The target was a YlxR domain-containing protein from Actinomycetes, and the binder was a 122-residue nanobody.

Target sequence: MVQRRGSDLTHIGPVRTCIGCRARTLPSELLRVVVVDGAVVPDTRRRLPGRGAWLHPDPDCLRNAEKRRAFPRAFRVQGPLDVERVRGHLEQCGQEVMGSPRDQQEARKQVDPS

Starting nanobody: QVQLVESGGGLVQAGGSLRLSCAASGFTSGFYPMAWFRRAPGKEREFVAAILRLGYTTFYTDSVKGRFTISRDHAKNTVSLQMNSLRPEDTAVYYCAAWAYDWGTGRVYTYWGQGTRVTVSA

A model of the two together, with the target as the first chain:
């Protein structure tokens, strides 16, 4: 591995900026999203055509991007974009982590009489 | 390499308070969504509280709502769990956890600390 100093993230390989929190990081930590028919959709395989944006798979980052109206600007479209497919995807990811089959789901997913 | 190190556990009387801390290092983008889980003797590990990357969104299991508060300090790269009005049933080893998505494998990876013990005496 080649070791670099200073602003080395930009020199180790390509970096992307999260459209929500604006942190610069490696693409492996970010979800690519694109616009399809007025909706922002997750591009998990990085194969959809068109201008993409990059987002941490974290609802806080999506919320921040929406508050800043970042998606219309990034995609150069007028009017609002439907982000519900991305929101649903991110919520599913969070549920999987907090409720993994080995790591307890009881307090969040199960009906408990007590 | 990701490391999570818990601290702040100890022995406390019922009704008392403790503050747990989790120091995180080795993440490439600095801040990850993080959680506390606990394991009582003879029981499975259970979810306690979570806080997302920017600290806007938090979650709590019902039995701790109103008593526990999860927070994060981005400057120190730490997550804390303030535990008030402690009860004997809160006795457990408390584990810090973080999760990261890896698009190369398509998986969500969960990282665990070694735990810190909390004992609440009647």
């Amino acid at each position: 591995m080649v070791q670099r100093r200073g602003s080395d993230l930009t020199h180790i390989g390509p970096v992307r900026t999260c459209i929500g929190c604006r942190a610069r990081t490696l693409p492996s930590e970010l979800l690519r999203v694109v616009v399809v028919d007025g909706a922002v959709v997750p591009d998990t395989r990085r194969r959809l055509p068109g201008r993409g944006a990059w987002l941490h798979p974290d609802p806080d980052c999506l919320r921040n991007a929406e508050k800043r109206r970042a998606f219309p600007r990034a995609f150069r479209v007028q009017g609002p974009l439907d982000v519900e497919r991305v929101r649903g995807h991110l919520e599913q990811c969070g549920q999987e982590v907090m409720g993994s089959p080995r790591d307890q789901q009881e307090a969040r997913k199960q009906v408990d009489p007590s | 390499q990701v490391q999570l190190v818990e601290s702040g556990g100890g022995l406390v009387q019922a009704g008392g308070s403790l503050r747990l801390s989790c120091a995180a290092s080795g993440f490439t983008s600095g801040f990850y969504p993080m959680a506390w889980f606990r394991r009582a003797p003879g029981k499975e590990r259970e979810f306690v509280a979570a806080i997302l990357r920017l600290g806007y969104t938090t979650f709590y299991t019902d039995s701790v709502k109103g008593r526990f508060t999860i927070s994060r300090d981005h400057a120190k790269n730490t997550v804390s769990l303030q535990m008030n009005s402690l009860r004997p049933e809160d006795t457990a080893v408390y584990y810090c956890a973080a999760w990261a998505y890896d698009w190369g494998t398509g998986r969500v990876y969960t990282y665990w600390g070694q735990g810190t013990r909390v004992t609440v005496s009647a």

The site combined helices with neighbouring loops and strands. At the start, the nanobody's CDR2 lay along target H56 to C61, CDR1 met target E29, and CDR3 reached both the target patch around L30 and the helix bearing V97 and M98. Numbering is sequential along each chain and follows no antibody scheme.

All structures and binding effects described here were computed, not measured.

## Variant 1: L54H and T110N

Together, L54H and T110N were expected to weaken the complex, so the start remained the running best. Binder L54 had rested against target C21, D60 and C61, whereas binder T110 only grazed the target. The variant could not be placed reliably. Losing the leucine's packing seems the likelier cause, though neither swap was tried alone.

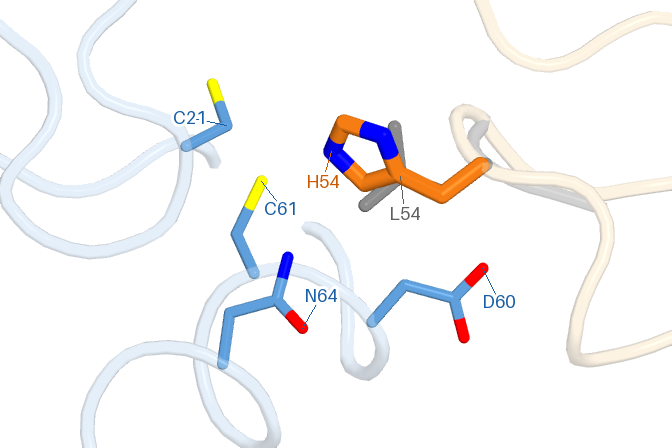
L54H is shown with the old side chain in gray, the new one in orange, and target C21, D60, C61 and N64 in blue. Only one of the repeated predictions is pictured each time, with dashes for its possible hydrogen bonds; only those that persist from model to model count as bonds in the text.

## Variant 2: D102N and V108R

Engineered into the running best, D102N and V108R tightened predicted binding, and both were carried forward. Binder position 102 only brushed target S28 before and after. In CDR3, V108 had leaned on target V97; in the shifted pose, the arginine lay against target E96, formed a salt bridge with it and hydrogen-bonded to its backbone. A long, positive side chain suits that acidic residue and plausibly explains the gain, although D102N may have contributed.

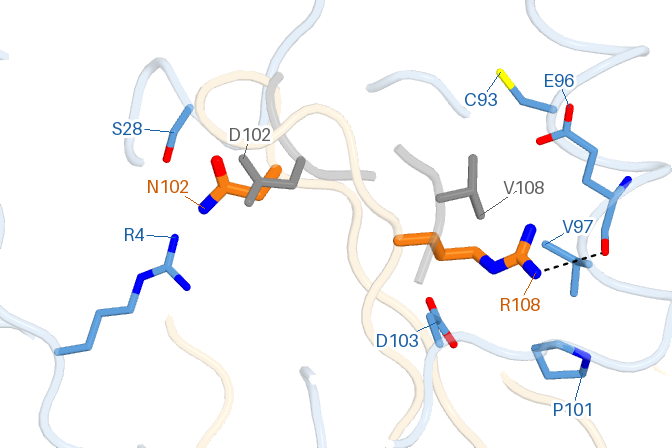
V108R and D102N are shown with target residues including S28, E96 and V97.

## Variant 3: S29A and Y109F

The variant with S29A and Y109F gave a large loss in predicted affinity and was dropped. In CDR1, S29 had touched target T25 and hydrogen-bonded to target E29, while binder Y109 made only glancing contact near the target's C-terminus. No dependable pose emerged. Each swap removed a hydroxyl, and the serine's was probably the more useful.

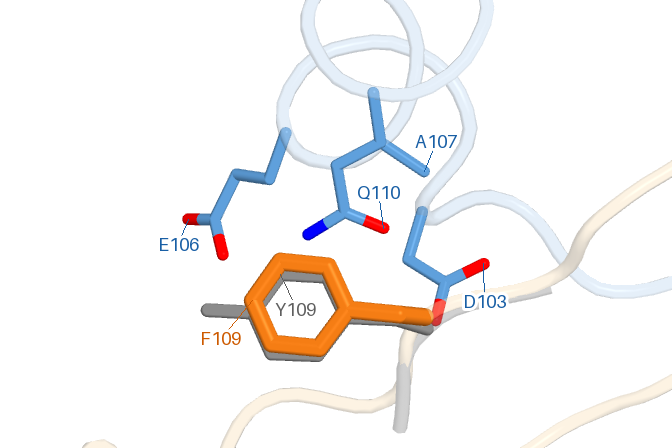
Y109F is shown with target D103, E106, A107 and Q110, with the variant laid onto the earlier pose.

## Variant 4: L52G and L54K

Predictions placed the pair L52G and L54K far below the running best. In CDR2, L52 had sat against target P59, and L54 against target C21, D60, C61 and N64. The new arrangement was too uncertain to read. Lysine might seem a match for this acidic stretch, but any attraction apparently failed to repay the loss of both hydrophobic side chains.

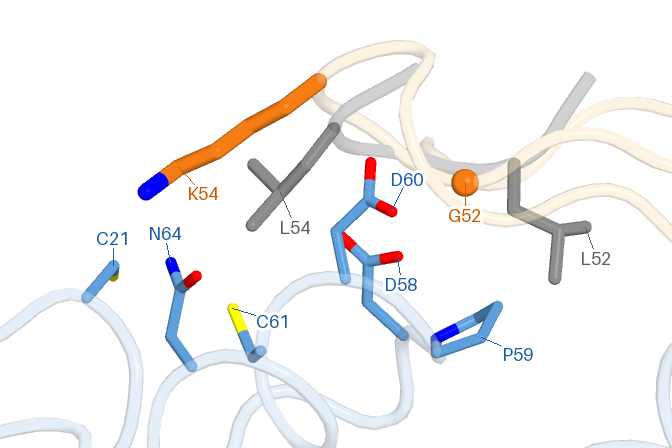
L54K and L52G are shown with target C21, D58, P59, D60, C61 and N64.

## Variant 5: Y32H and W99F

Set against the running best, the variant with Y32H and W99F had far superior predicted binding and took its place. Binder Y32 had hydrogen-bonded to target E29, which histidine scarcely reached. In CDR3, F99 kept the tryptophan's contact with target V97. Elsewhere, binder L52 gained contact with target V97, and binder F59 with target Q95. The smaller ring at 99 may have let that helix settle closer, but the credit could not be divided between the swaps.

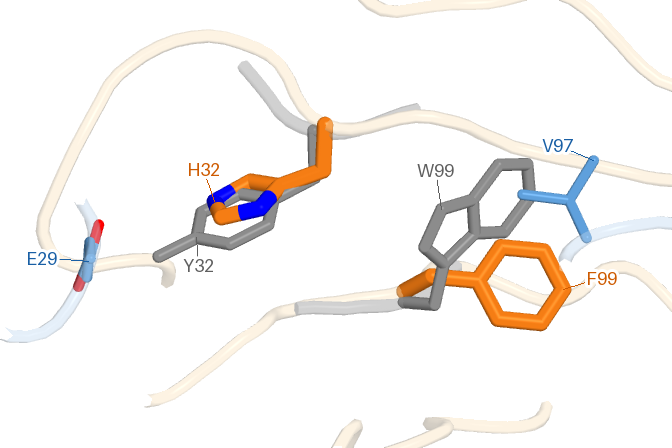
W99F and Y32H are shown with target E29 and V97.

## Variant 6: Y56D and R108L

Y56D with R108L was expected to weaken the complex greatly, and neither was kept. Binder Y56 had covered target D60 and R63 and hydrogen-bonded to N64, while binder R108 engaged target E96 and D103. No trustworthy pose resulted. Adding a negative charge beside target D60 while removing a positive one near E96 probably suited this acidic surface poorly.

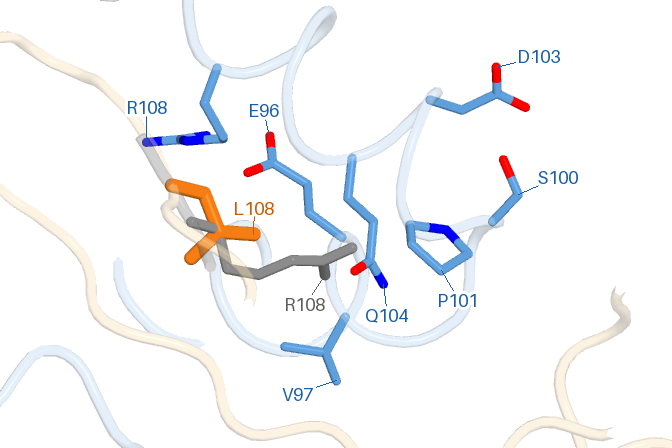
R108L is shown with target residues including E96, V97 and D103.

## Variant 7: F99G

Introduced alone, F99G loosened predicted binding sharply relative to the running best. The phenylalanine had pressed on target V97, whereas glycine held no lasting contact. The pose moved, binder F59 left target G94 and Q95, and binder W103 lost its backbone hydrogen bond to target S28. New contacts, including binder Y109 on target V97, did not compensate, suggesting that the ring at 99 supported the wider interface.

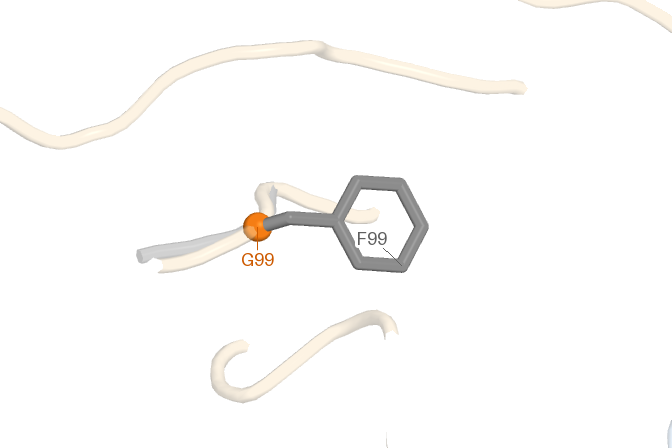
F99G is shown with the old binder laid onto the new pose and no target residue close enough to draw.

## Variant 8: Y56G

The single swap Y56G brought a large loss in predicted affinity and was set aside. Glycine retained the backbone hydrogen bond to target D60 but gave up the ring's packing on D60 and R63 and its hydrogen bond to N64. As the pose changed, binder L54 also parted from target N64. The backbone bond alone was evidently no substitute for the side chain.

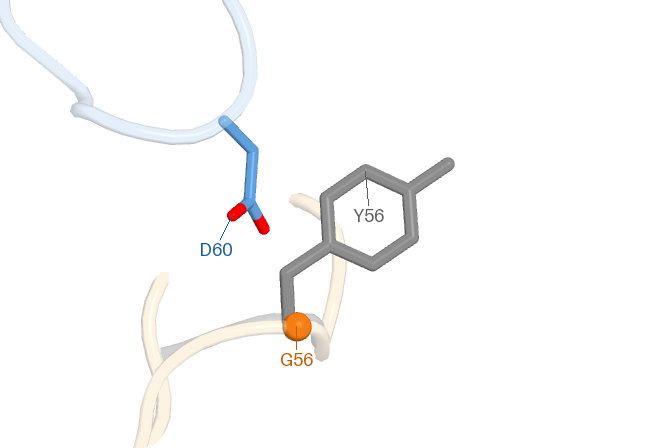
Y56G is shown with target D60, with the old binder laid onto the new pose.

## Variant 9: R53N and T110W

Modelling put R53N with T110W far below the running best. Binder R53 had lain along target H56 and D58, hydrogen-bonding to both; the shorter asparagine kept only the D58 contacts. Binder W110 reached target V97, but in the altered pose binder S29 lost its bond to target E29, and binder F59 left target G94 and Q95. Either the reduced reach or the added bulk could have been responsible.

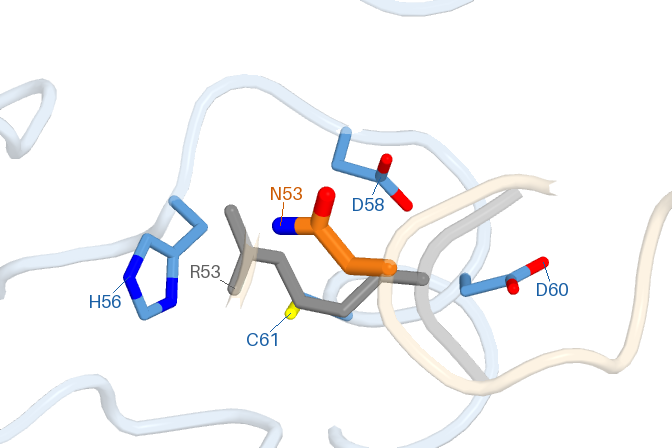
R53N is shown with target H56, D58, D60 and C61.

## Variant 10: Y56N and Y111S

Compared with the running best, the variant with Y56N and Y111S was far inferior in predicted binding. Binder Y56 had spanned target D60, R63 and N64, and binder Y111 had touched target V111. The replacements' contacts could not be established. Asparagine can form hydrogen bonds but lacks tyrosine's reach and broad face, an explanation consistent with Y56G.

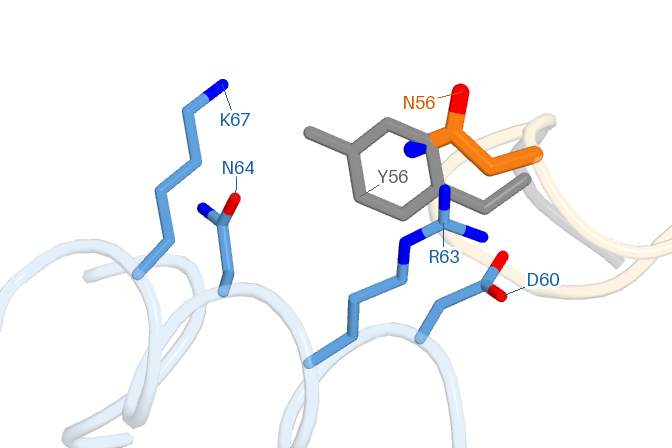
Y56N is shown with target D60, R63, N64 and K67, with the variant laid onto the earlier pose.

## Variant 11: L52Y

On its own, L52Y was expected to weaken the complex severely, so leucine stayed. Binder L52 had bridged two parts of the target, D58 and P59 on one side and G94 and V97 on the other. Tyrosine kept only the first pair. The binder shifted, its Y56 losing the bond to target N64 and its F59 leaving target G94 and Q95. The ring was probably too large for the space between.

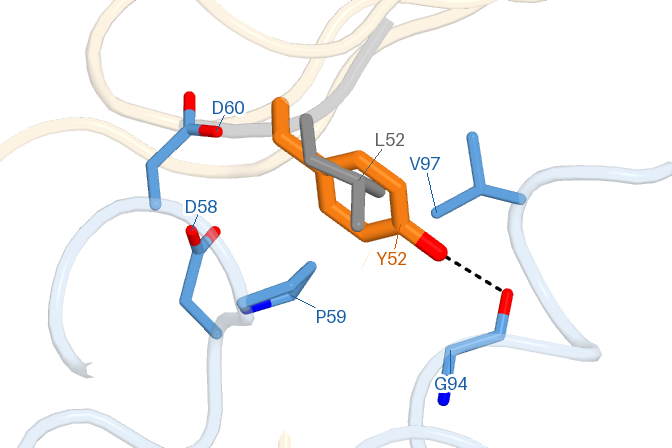
L52Y is shown with target D58, P59, D60, G94 and V97.

## Variant 12: W103Y

Built into the running best, W103Y tightened predicted binding and was carried forward. In an adjusted pose, this CDR3 tyrosine preserved the backbone-to-backbone hydrogen bond with target S28 and still nestled among target S28, L30, L31, T44 and P57. It gave up the tryptophan's contact with target E29 and hydrogen bond to the L30 backbone. A smaller ring may have fitted more easily, but the contacts alone did not explain the gain.

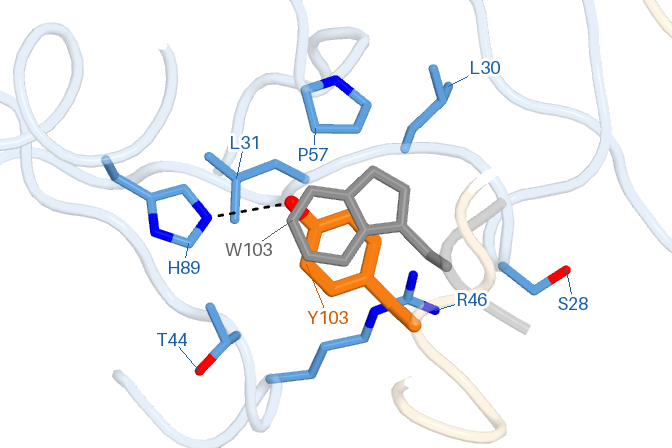
W103Y is shown with target residues including S28, L30, L31, T44 and P57.

## Variant 13: Y56I and F99V

Combining Y56I and F99V led to a steep fall in predicted affinity, leaving the running best unchanged. Binder I56 still lay against target D60 and R63 but no longer reached N64. Binder V99 hardly met target V97, where phenylalanine had packed. The pose moved, and new contacts from binder Y101 did not rescue it. Hydrophobic character alone seemed insufficient at one or both positions.

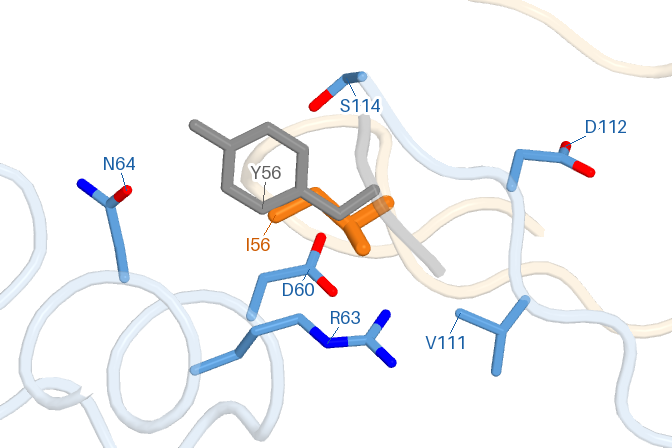
Y56I is shown with target residues including D60, R63 and N64.

## Variant 14: L52G and R108L

L52G with R108L was computed to fall below the running best. Glycine surrendered the leucine's bridge between target P59 and V97. Binder L108 still touched target E96 but lacked arginine's hydrogen bond to its backbone. In the new pose, binder R53 gained a backbone bond to target D60 and binder T57 met target P59, which may have softened the loss.

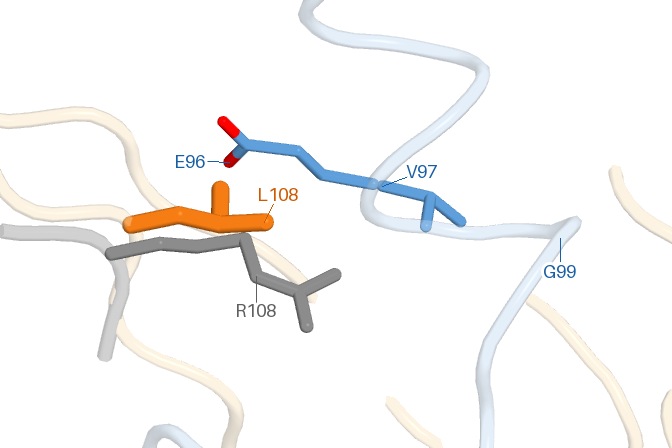
R108L is shown with target E96, V97 and G99.

## Variant 15: R53Y and L54Q

Against the running best, the variant with R53Y and L54Q showed much poorer predicted binding. Binder Y53 kept the backbone bond to target D58 but lost arginine's packing and its bond to target H56. Binder Q54 lost leucine's contact with target C21, and its backbone bond moved from target D60 to D58. Binder L52 also left target G94 and V97, suggesting that CDR2 had been reseated less favorably.

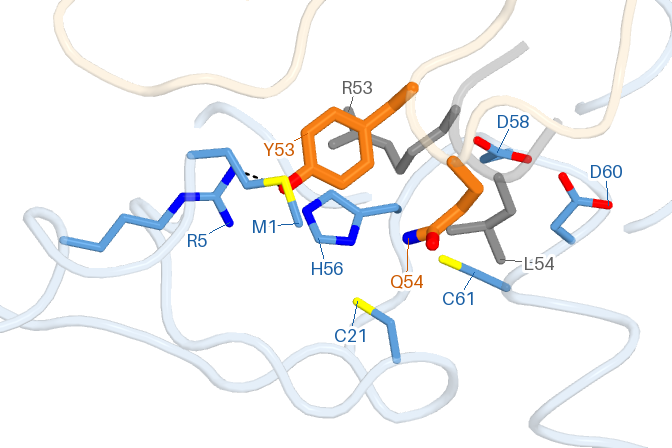
L54Q and R53Y are shown with target residues including C21, H56, D58, D60 and C61.

## Variant 16: L54M and F99I

L54M and F99I together were expected to weaken the complex substantially and were not retained. Methionine held on to target D60 but lost leucine's contacts with C21 and C61. Isoleucine still met target V97, yet the pose changed, separating binder L52 from target G94 and ending binder Y103's packing against target S28. Since both swaps preserved hydrophobicity, shape was the likely problem.

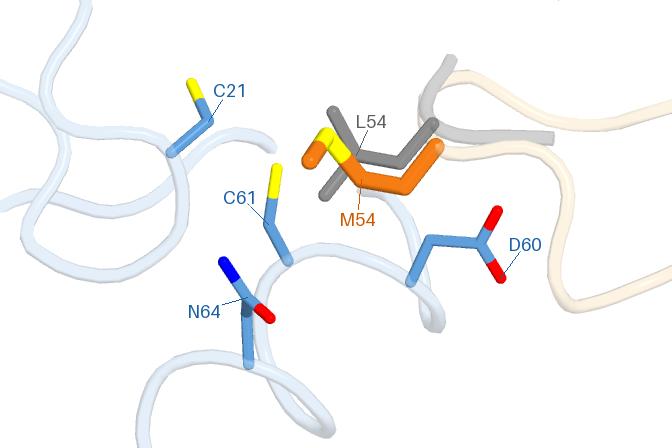
L54M is shown with target C21, D60, C61 and N64.

## Variant 17: H32Y and Y103L

Added to the running best, H32Y and Y103L loosened predicted binding and were dropped. Neither residue at binder position 32 made a stable target contact, though nearby binder T28 lost its bond to target E29. Binder L103 kept the backbone bond to target S28 and touched L30, L31 and P57, but no longer packed against S28 or T44. Leucine may have covered this patch less fully than a ring.

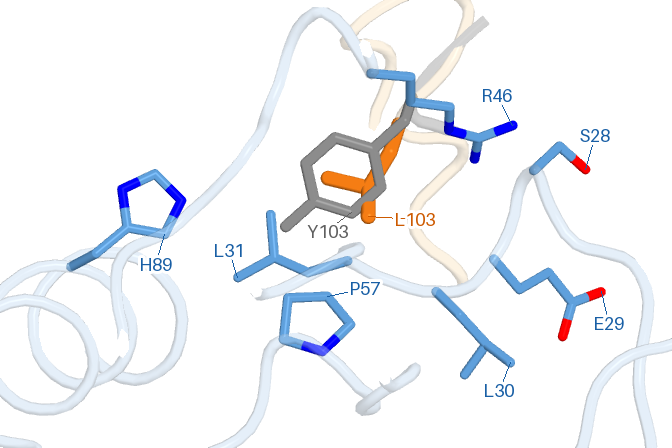
Y103L is shown with target residues including S28, L30, L31 and P57.

## Variant 18: T57F and R108V

The variant with T57F and R108V suffered a large loss in predicted affinity against the running best. Binder T57 had hydrogen-bonded to target D60 through both backbone and side chain; phenylalanine kept the backbone bond and leaned on target P59. Valine at 108 traded arginine's hold on target E96 for contact with V97. The pose shifted, and framework F47 left target M98. Each swap replaced a polar interaction with packing, and either could have been costly.

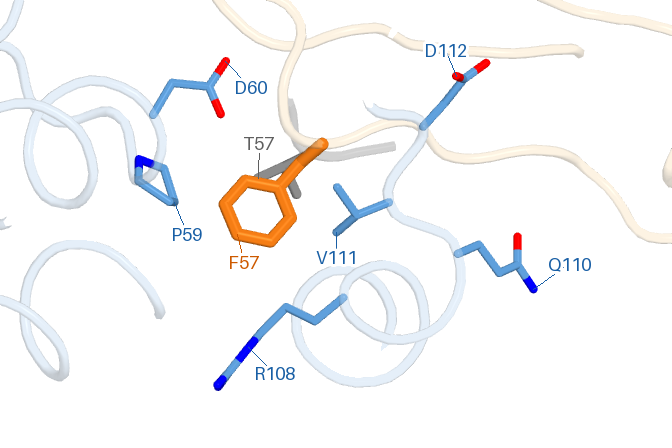
T57F is shown with target residues including P59 and D60.

## The best design and what the target wants

Variant 12 was the best overall, with far better predicted binding than the start. It carried Y32H, W99F, D102N, W103Y and V108R.

Final nanobody: QVQLVESGGGLVQAGGSLRLSCAASGFTSGFHPMAWFRRAPGKEREFVAAILRLGYTTFYTDSVKGRFTISRDHAKNTVSLQMNSLRPEDTAVYYCAAFAYNYGTGRRYTYWGQGTRVTVSA

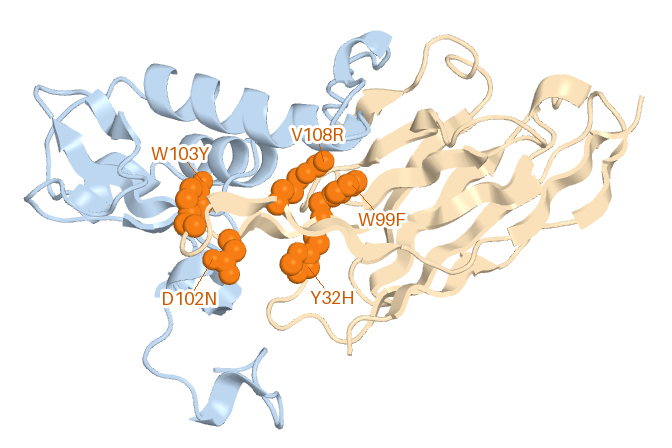
The whole final complex is shown with the target in pale blue, the binder in pale orange and the side chains that differ from the start as orange spheres.

The predictions favored a CDR2 whose backbone, from 53 to 57, hydrogen-bonded to target D58 and D60. Single swaps supported binder L52, bridging to the target's V97 helix, and binder Y56, covering target R63 and bonding to N64. Paired swaps suggested, less firmly, arginine at 53 to reach target H56, leucine at 54 against target C21 and C61, and threonine at 57 to offer a hydroxyl to target D60.

In CDR3, they favored single aromatic rings: phenylalanine at 99 against target V97, and tyrosine at 103 against target L30, L31 and T44. Binder R108 appeared to suit target E96, and CDR1's S29 to suit target E29, though neither was varied alone.

The changes to avoid, on these predictions, were stripping the rings from binder positions 56 and 99, crowding position 52, and trading hydrogen bonds to the target's acidic residues for hydrophobic contact. Fresh contacts elsewhere did not make up for pulling binder L52 or F59 away from the target's V97 helix.